Scientist: How does a binder grip a surface where hydrophobic side chains lie among charged ones? That is the problem at this site on a phosphoribosyltransferase domain-containing protein from Helicobacteraceae.

The target sequence is: MQYYSYEMFKEDMKELILKIDFNPDGIVAISRGGLTMAHFLGIALDLRMVYSINAASFFNKVQQEVRISNIPELYGNQRVLIVDEIIDSGTSITKVKNILQEINSNIDFKTASIFYKPTATFKPDFFLRETKDWVDFFWEVDIVKEIRERNL

The starting minibinder, of 65 residues, is: NTKPTQLLIKAKILILKEFLTEALEKGEKAGSDEVYNEIIDLSQRLAAQLKALAEVIRKAMKEAQ

In silico complex, binder last:
């Protein structure tokens, strides 16, 4: 288990920008994990077309299921970066990319994450770190920890 | 479309300048083969992005004619 700090995130976003080579004109965040990433990348690249899509995971008796909702309409984009904080199983990003590609046959979609688990069934086009362990992202744990400490 | 391409290249140039400045400072404090190689790598990458920006600007000028 590792803590992922804001300072690490700032440096990683710079490194990620250096890796991007297809000149995206839009970003789709897989909500919620991808939202922080997409916000900062959108600002850094001066891209105003920042969208989100919901992917909710749950496990039934047979397999992991992912429900996709809030599918954005992409207005005139040609090259879109799909982002999530970590590619764990790969199920969510696979479904999101497939749905977006089916709806938008003429758009070039590429994928980015901060963390990639090598056991995932989907490898992102761009990533910064491999991990086998759970990651505590500052945007997930800092607020929740403070709320719990205040007995809220 | 040249505007998104220019913005990406400009962002990369700013980042590489920052990284190169930091590497040069490290070299002044404690030089090593590792730091030397880092400086060379960042310099080459920065030069490549500057060339790419120049090509994009030239293309934009031709389209405006």
């Amino acid at each position: 288990m590792q803590y992922y700090s804001y300072e690490m995130f700032k440096e990683d976003m710079k490194e990620l920008i250096l890796k991007i080579d297809f000149n995206p004109d839009g970003i789709v965040a897989i909500s919620r994990g991808g939202l922080t990433m997409a916000h900062f990348l959108g600002i850094a690249l001066d891209l105003r077309m920042v969208y989100s899509i919901n992917a909710a995971s749950f496990f039934n008796k047979v397999q992991q299921e992912v429900r996709i909702s809030n599918i954005p309409e992409l207005y005139g984009n040609q090259r879109v970066l799909i982002v999530d904080e970590i590619i764990d199983s790969g199920t969510s990003i696979t479904k999101v990319k497939n749905i977006l590609q089916e709806i938008n046959s003429n758009i070039d979609f590429k994928t980015a994450s901060i963390f990639y688990k090598p056991t995932a069934t989907f490898k992102p086009d761009f990533f910064l770190r491999e991990t086998k362990d759970w990651v505590d992202f500052f945007w997930e744990v800092d607020i929740v920890k403070e709320i719990r400490e205040r007995n809220l | 479309n040249t505007k998104p391409t220019q913005l990406l290249i400009k962002a990369k140039i700013l980042i590489l300048k920052e990284f190169l400045t930091e590497a040069l400072e490290k070299g002044e404090k404690a030089g090593s083969d590792e730091v030397y190689n880092e400086i060379i790598d960042l310099s080459q990458r920065l030069a490549a992005q500057l060339k790419a920006l120049a090509e994009v600007i030239r293309k934009a000028m031709k389209e405006a004619q």

Colleague: Its first helix lies across the target's helices and loops, meeting hydrophobic Ile17, Leu18, Ile20 and Leu45 as well as charged Lys14, Asp25 and Asp46. All the structures and binding outcomes here are computed, not measured.

Scientist: Binder Leu8, in that helix, rests against target Ile20, Asn23 and Leu45, while Glu55, in the second helix, has no lasting contact. Will leucine 8 to methionine with glutamate 55 to alanine let the binder engage more strongly?

Colleague: No, about as strongly in the prediction, so the parent stays. Met8 keeps those neighbours and also reaches target Pro24, but the pair brings no net benefit.

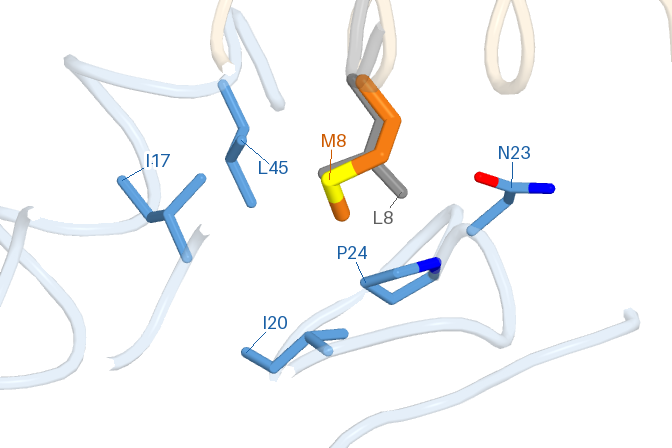
Leucine 8 to methionine, with the old side chain gray, the new one orange, and target Ile17, Ile20, Asn23, Pro24 and Leu45 blue. Throughout, dashed lines are the polar contacts of just the one model drawn; some don't hold up in repeat predictions, and the text doesn't count them.

Scientist: Binder Leu7 lies against target Asp46. What happens to binding in the leucine 7 to asparagine variant?

Colleague: It is predicted to go up, and this becomes the parent. Asn7 only grazes target Leu45 and Asp46, and binder Glu18 loses its packing against target Lys14. A polar amide probably suits the acidic loop better than a hydrocarbon does.

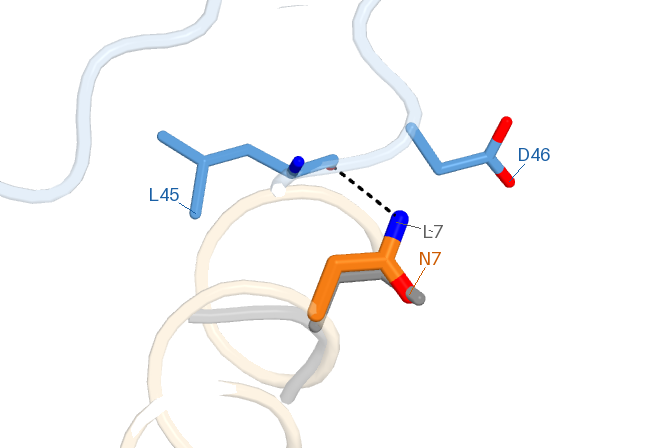
Leucine 7 to asparagine beside target Leu45 and Asp46.

Scientist: Binder Lys3 brushes target Asp46, while Lys12 lies along target Ile17 and Leu18 and hydrogen-bonds to the Ile20 backbone. Is the variant with lysine 3 to arginine and lysine 12 to isoleucine stronger than the parent?

Colleague: No, it is predicted to be far weaker, with no reliable placement on the target. Isoleucine cannot make that side-chain hydrogen bond, which may matter, but the two substitutions are not separated here.

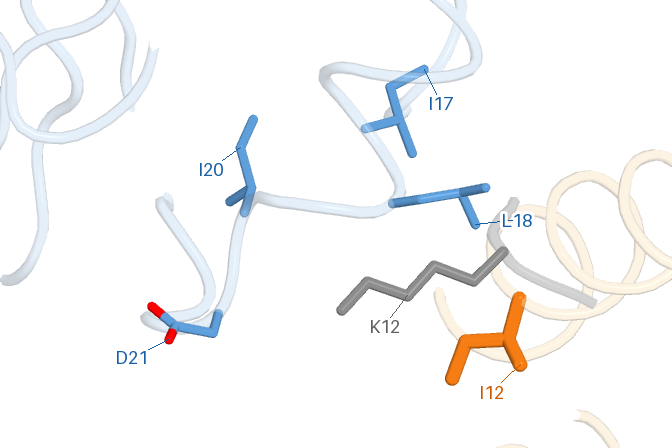
Lysine 12 to isoleucine, overlaid on the parent's pose, with target Ile17, Leu18, Ile20 and Asp21.

Scientist: Binder Ile15 nestles among target Lys14, Ile17 and Leu18. Will isoleucine 15 to glutamine, again with lysine 3 to arginine, strengthen engagement?

Colleague: No, modelled binding is much weaker, and the binder's position becomes uncertain. A polar amide may sit poorly on that hydrophobic patch, though Arg3 could share the blame.

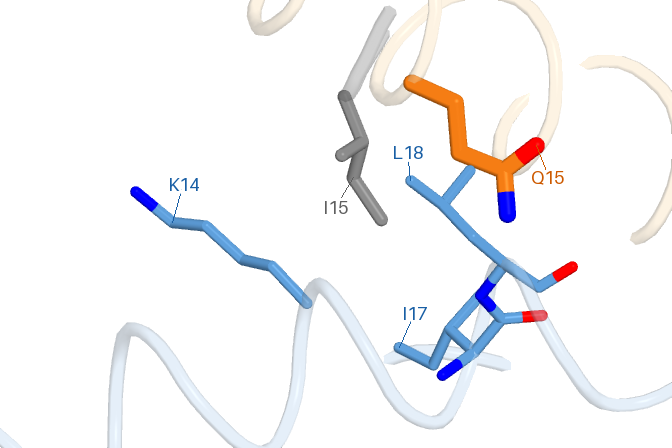
Isoleucine 15 to glutamine, overlaid on the parent's pose, with target Lys14, Ile17 and Leu18.

Scientist: Binder Thr5 touches Asn23 in a target loop. What happens with threonine 5 to isoleucine?

Colleague: Predicted binding goes down. Ile5 still touches Asn23, so the contacts don't explain it. Perhaps a small polar side chain is more comfortable beside that amide.

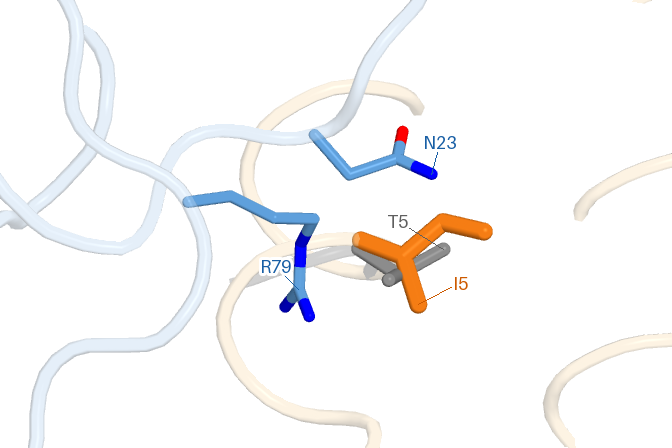
Threonine 5 to isoleucine near target Asn23 and Arg79.

Scientist: The parent still has Leu8 against target Ile20, Asn23 and Leu45, and its Leu50, in the second helix, has no regular target partner. Is a variant with leucine 8 to methionine and leucine 50 to lysine a stronger binder?

Colleague: Yes, it is computed to be stronger, and both substitutions carry forward. Met8 adds target Pro24, and binder Glu18 again leans on target Lys14. Flexible methionine may fit the loop well, but it brought no gain in its earlier pairing, so neither substitution can take sole credit.

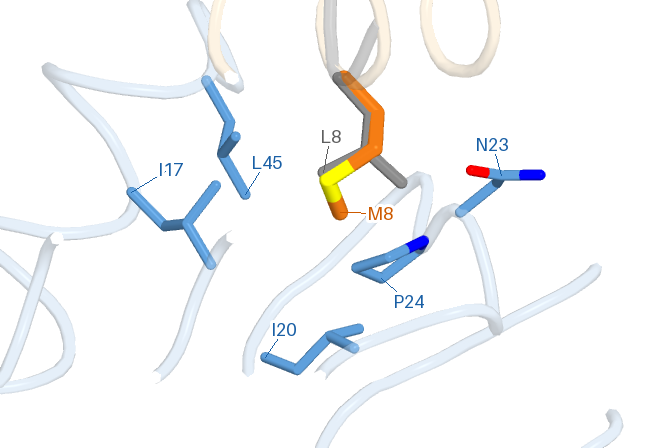
Leucine 8 to methionine among target Ile17, Ile20, Asn23, Pro24 and Leu45.

Scientist: In this new parent, Thr5 still meets target Asn23. Will threonine 5 to isoleucine give a firmer hold here?

Colleague: No, the expected hold is again weaker, though the Asn23 contact remains. The same result in two parents suggests that the preference belongs to the position itself.

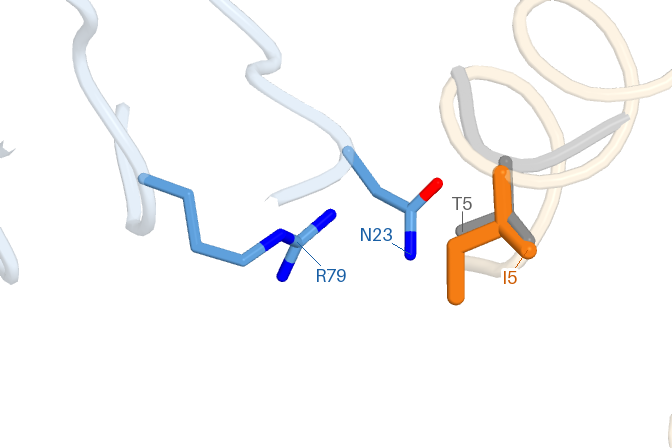
Threonine 5 to isoleucine with target Asn23 and Arg79.

Scientist: What happens with isoleucine 15 to arginine, where the binder meets target Lys14, Ile17 and Leu18?

Colleague: Predicted binding falls sharply, and no dependable pose emerges. This time position 15 alone is responsible. Arginine probably spoils the hydrophobic fit while bringing positive charge near target Lys14.

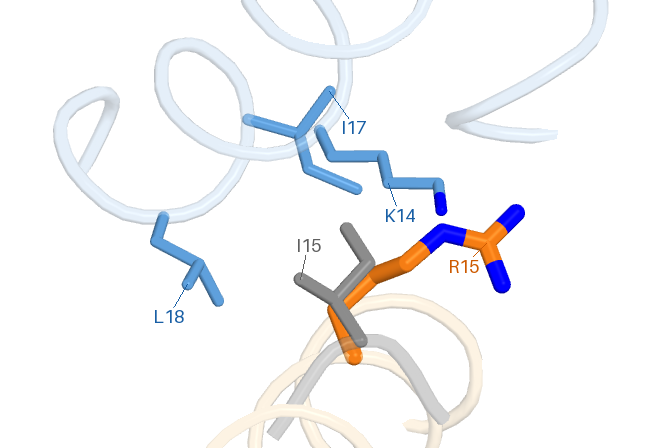
Isoleucine 15 to arginine with target Lys14, Ile17 and Leu18.

Scientist: Back at the binder's contact with target Asn23, is the threonine 5 to tyrosine variant stronger than the parent?

Colleague: No, it is modelled as weaker. Tyr5 keeps Asn23 and reaches target Arg79, yet the wider contact doesn't pay. Like isoleucine, tyrosine may be too bulky or too hydrophobic for this polar edge.

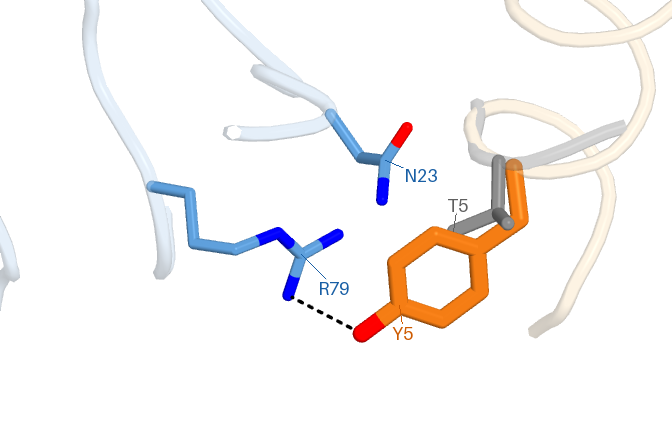
Threonine 5 to tyrosine near target Asn23 and Arg79.

Scientist: Binder Lys17 is in the first helix but has no persistent target contact. Will lysine 17 to glutamine make the binder engage more strongly?

Colleague: No, predicted strength is about the same, and the parent is kept. Gln17 finds no partner either, which is probably why it matters little.

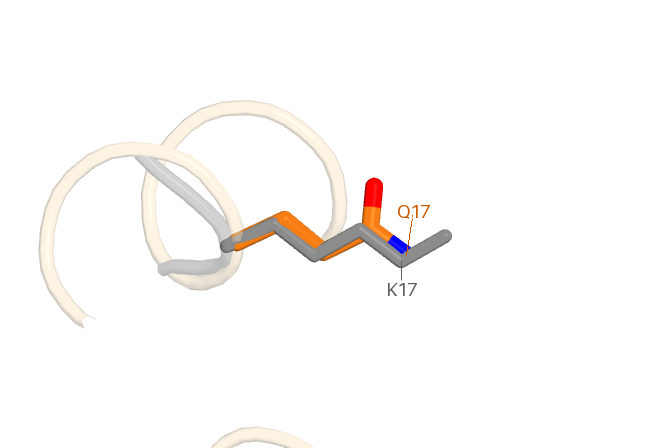
Lysine 17 to glutamine, with no target residue close enough to draw.

Scientist: Binder Pro4, near the start of that helix, sits against target Asp25. What does proline 4 to lysine do to binding?

Colleague: It is expected to drop a long way. Lys4 still touches Asp25 but forms no salt bridge. Binder Thr5 gains a hydrogen bond to target Asn23, while binder Met8 loses target Pro24. Proline's rigid ring may help seat this end of the helix.

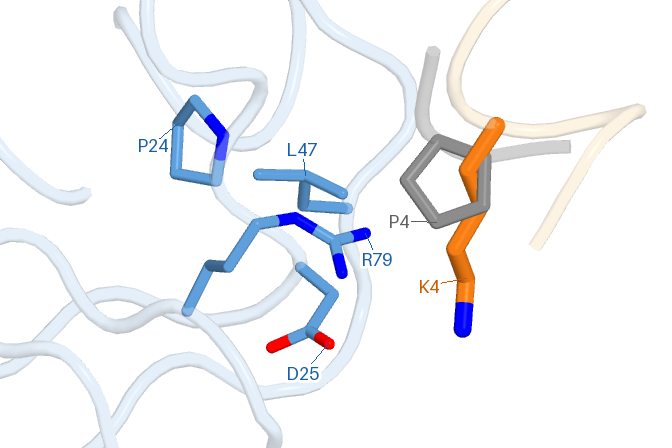
Proline 4 to lysine with target Pro24, Asp25, Leu47 and Arg79.

Scientist: Lys59, in the binder's second helix, makes no sustained target contact. Is the lysine 59 to glutamine variant stronger?

Colleague: No, it is computed to be about equivalent and is not kept. Gln59 also stays off the interface, so this charge seems dispensable.

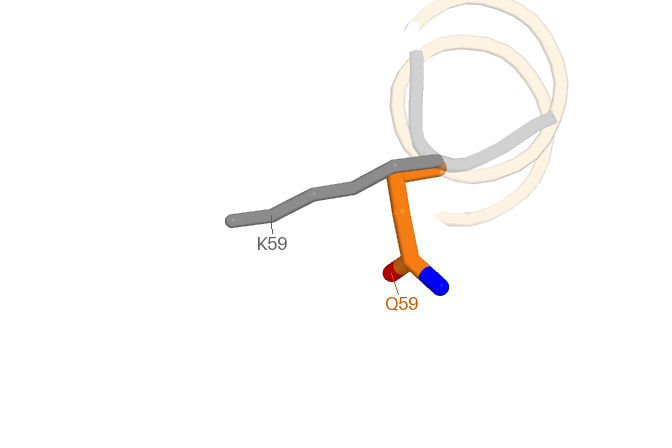
Lysine 59 to glutamine, with no target residue within drawing distance.

Scientist: Binder Met8 touches target Ile20, Asn23, Pro24 and Leu45. Will methionine 8 to isoleucine tighten the grip?

Colleague: No, the predicted grip is similar, so Met8 stays. Ile8 loses Ile20 but keeps the others, and binder Asn7 settles against target Asp46. The position appears to accept several hydrophobic shapes.

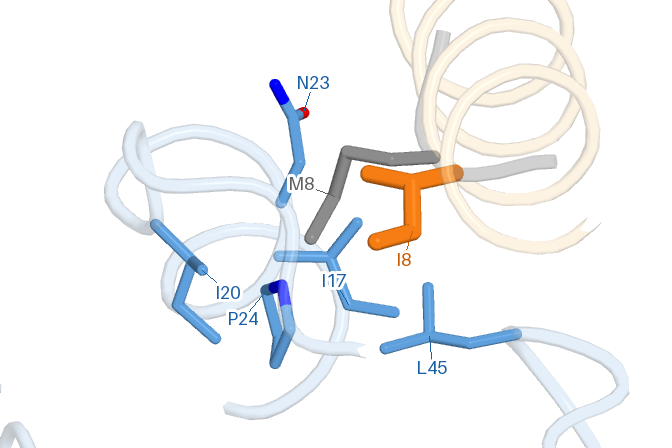
Methionine 8 to isoleucine among target Ile17, Ile20, Asn23, Pro24 and Leu45.

Scientist: Binder Glu28, toward the far end of the first helix, has no stable target contact. What happens with glutamate 28 to arginine?

Colleague: Modelled binding goes up, and this variant becomes the parent. Arg28 has no stable contact either, so direct interactions don't explain the gain. A more positive binder might suit this rather acidic site, although removing the charge of binder Lys17 or Lys59 made little difference.

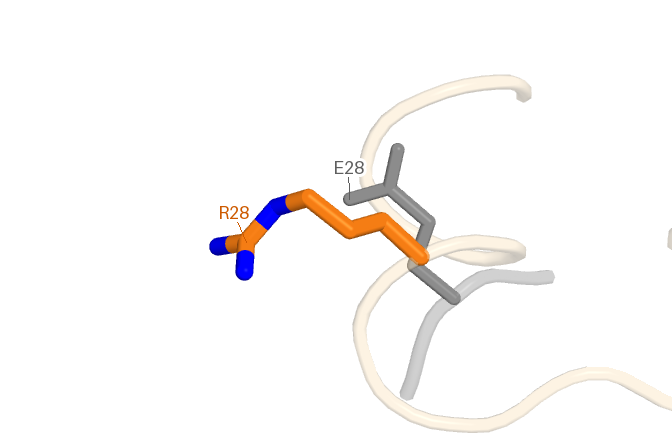
Glutamate 28 to arginine, with no target residue near enough to show.

Scientist: With the parent's Pro4 against target Asp25, is the proline 4 to isoleucine variant a stronger binder?

Colleague: No, it is predicted to be weaker. Ile4 touches target Asp25 and Leu47, and binder Asn1 gains a hydrogen bond to target Arg79. However, binder Thr5 loses target Asn23, and binder Glu22 approaches the like-charged target Glu11. Again, the helix seems to sit differently without proline.

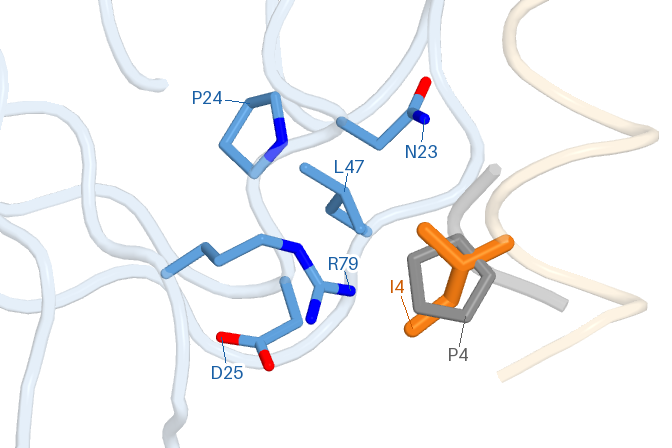
Proline 4 to isoleucine with target Asn23, Pro24, Asp25, Leu47 and Arg79.

Scientist: Binder Lys12 crosses target Ile17 and Leu18 to bond with the Ile20 backbone. Will lysine 12 to tyrosine improve engagement?

Colleague: No, computed binding is far weaker, with no trustworthy pose. Lysine offers a slender hydrocarbon stem tipped with a hydrogen-bond donor, and probably neither tyrosine nor the earlier isoleucine can reproduce that arrangement.

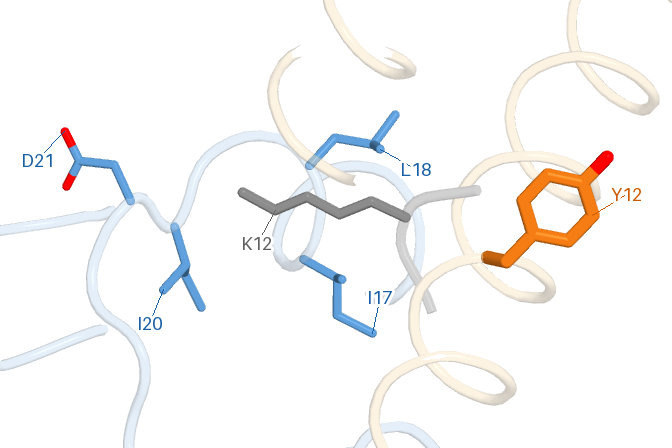
Lysine 12 to tyrosine, overlaid on the parent's pose, with target Ile17, Leu18, Ile20 and Asp21.

Scientist: In the current parent, Asn7 hydrogen-bonds to the backbone of target Leu45. What happens with asparagine 7 to aspartate?

Colleague: Binding is expected to go down. The hydrogen bond disappears, and Asp7 puts negative charge beside target Asp46. Repulsion and the missing donor probably outweigh a new salt bridge between binder Lys3 and that same aspartate.

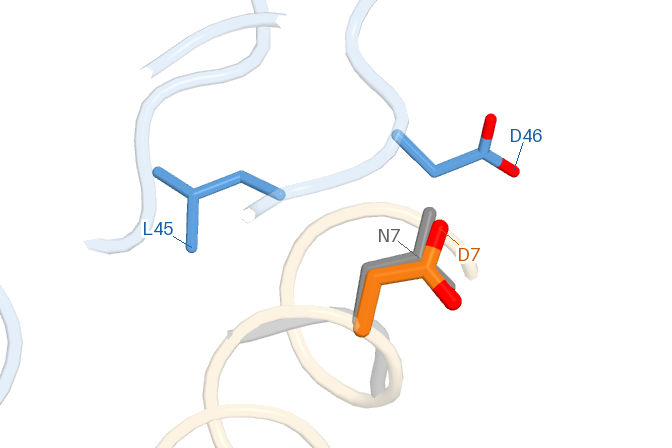
Asparagine 7 to aspartate beside target Leu45 and Asp46.

Scientist: And proline 4 to aspartate, replacing the ring that rests on target Asp25? Is that variant stronger than the parent?

Colleague: No, it is far weaker in the prediction. Asp4 forms a salt bridge with target Arg79 but presses against the like-charged Asp25. Binder Thr5 loses target Asn23, and binder Glu22 nears target Glu11. Repulsion may add to the cost of losing proline, though lysine's poor showing means it cannot be the whole story at this position.

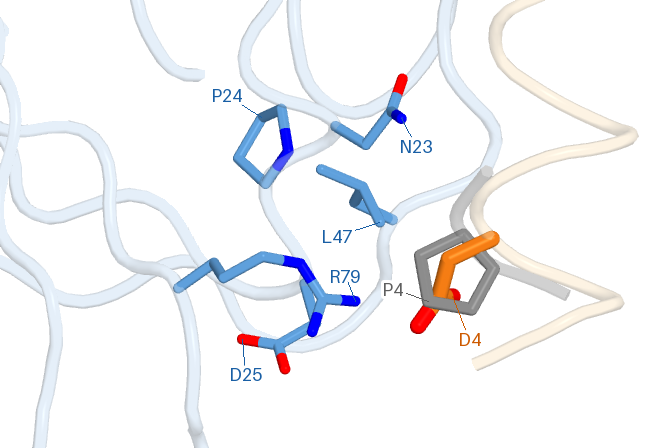
Proline 4 to aspartate with target Asn23, Pro24, Asp25, Leu47 and Arg79.

Scientist: Which design comes out best overall?

Colleague: The one combining leucine 7 to asparagine, leucine 8 to methionine, glutamate 28 to arginine and leucine 50 to lysine. It is predicted to bind far better than the starting design, and its interface is modelled with confidence.

Its sequence is: NTKPTQNMIKAKILILKEFLTEALEKGRKAGSDEVYNEIIDLSQRLAAQKKALAEVIRKAMKEAQ

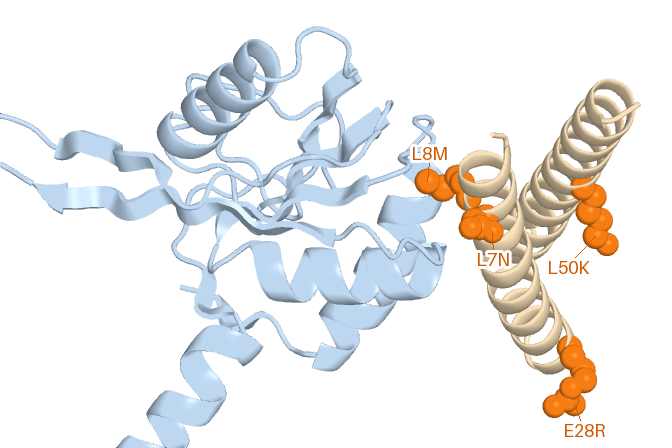
The whole final complex, with the target pale blue, the binder pale orange and the side chains that differ from the start as orange spheres.

Scientist: So what does this target want from a binder?

Colleague: The predictions favor one helix face carrying the interface. Hydrophobic Ile15, Leu16 and Phe19 on the binder cover the patch around target Leu18, binder Lys12 reaches the target's Ile20 backbone, and binder Glu18 pairs with target Lys14. Positions 16, 18 and 19 are never varied, so their roles rest on modelled contacts alone.

Against the target's loops, the favored binder has rigid proline at 4, small polar threonine at 5, a neutral hydrogen-bond donor at 7 and a medium-sized hydrophobic side chain at 8. Away from the interface, Arg28 helps for uncertain reasons, while the separate effect of Lys50 is unknown.

The predictions argue against polar or charged side chains at 15, replacing Lys12 or Pro4, enlarging Thr5, and placing acids beside target Asp25 or Asp46. An added contact or salt bridge is not enough if it disturbs the fit around it.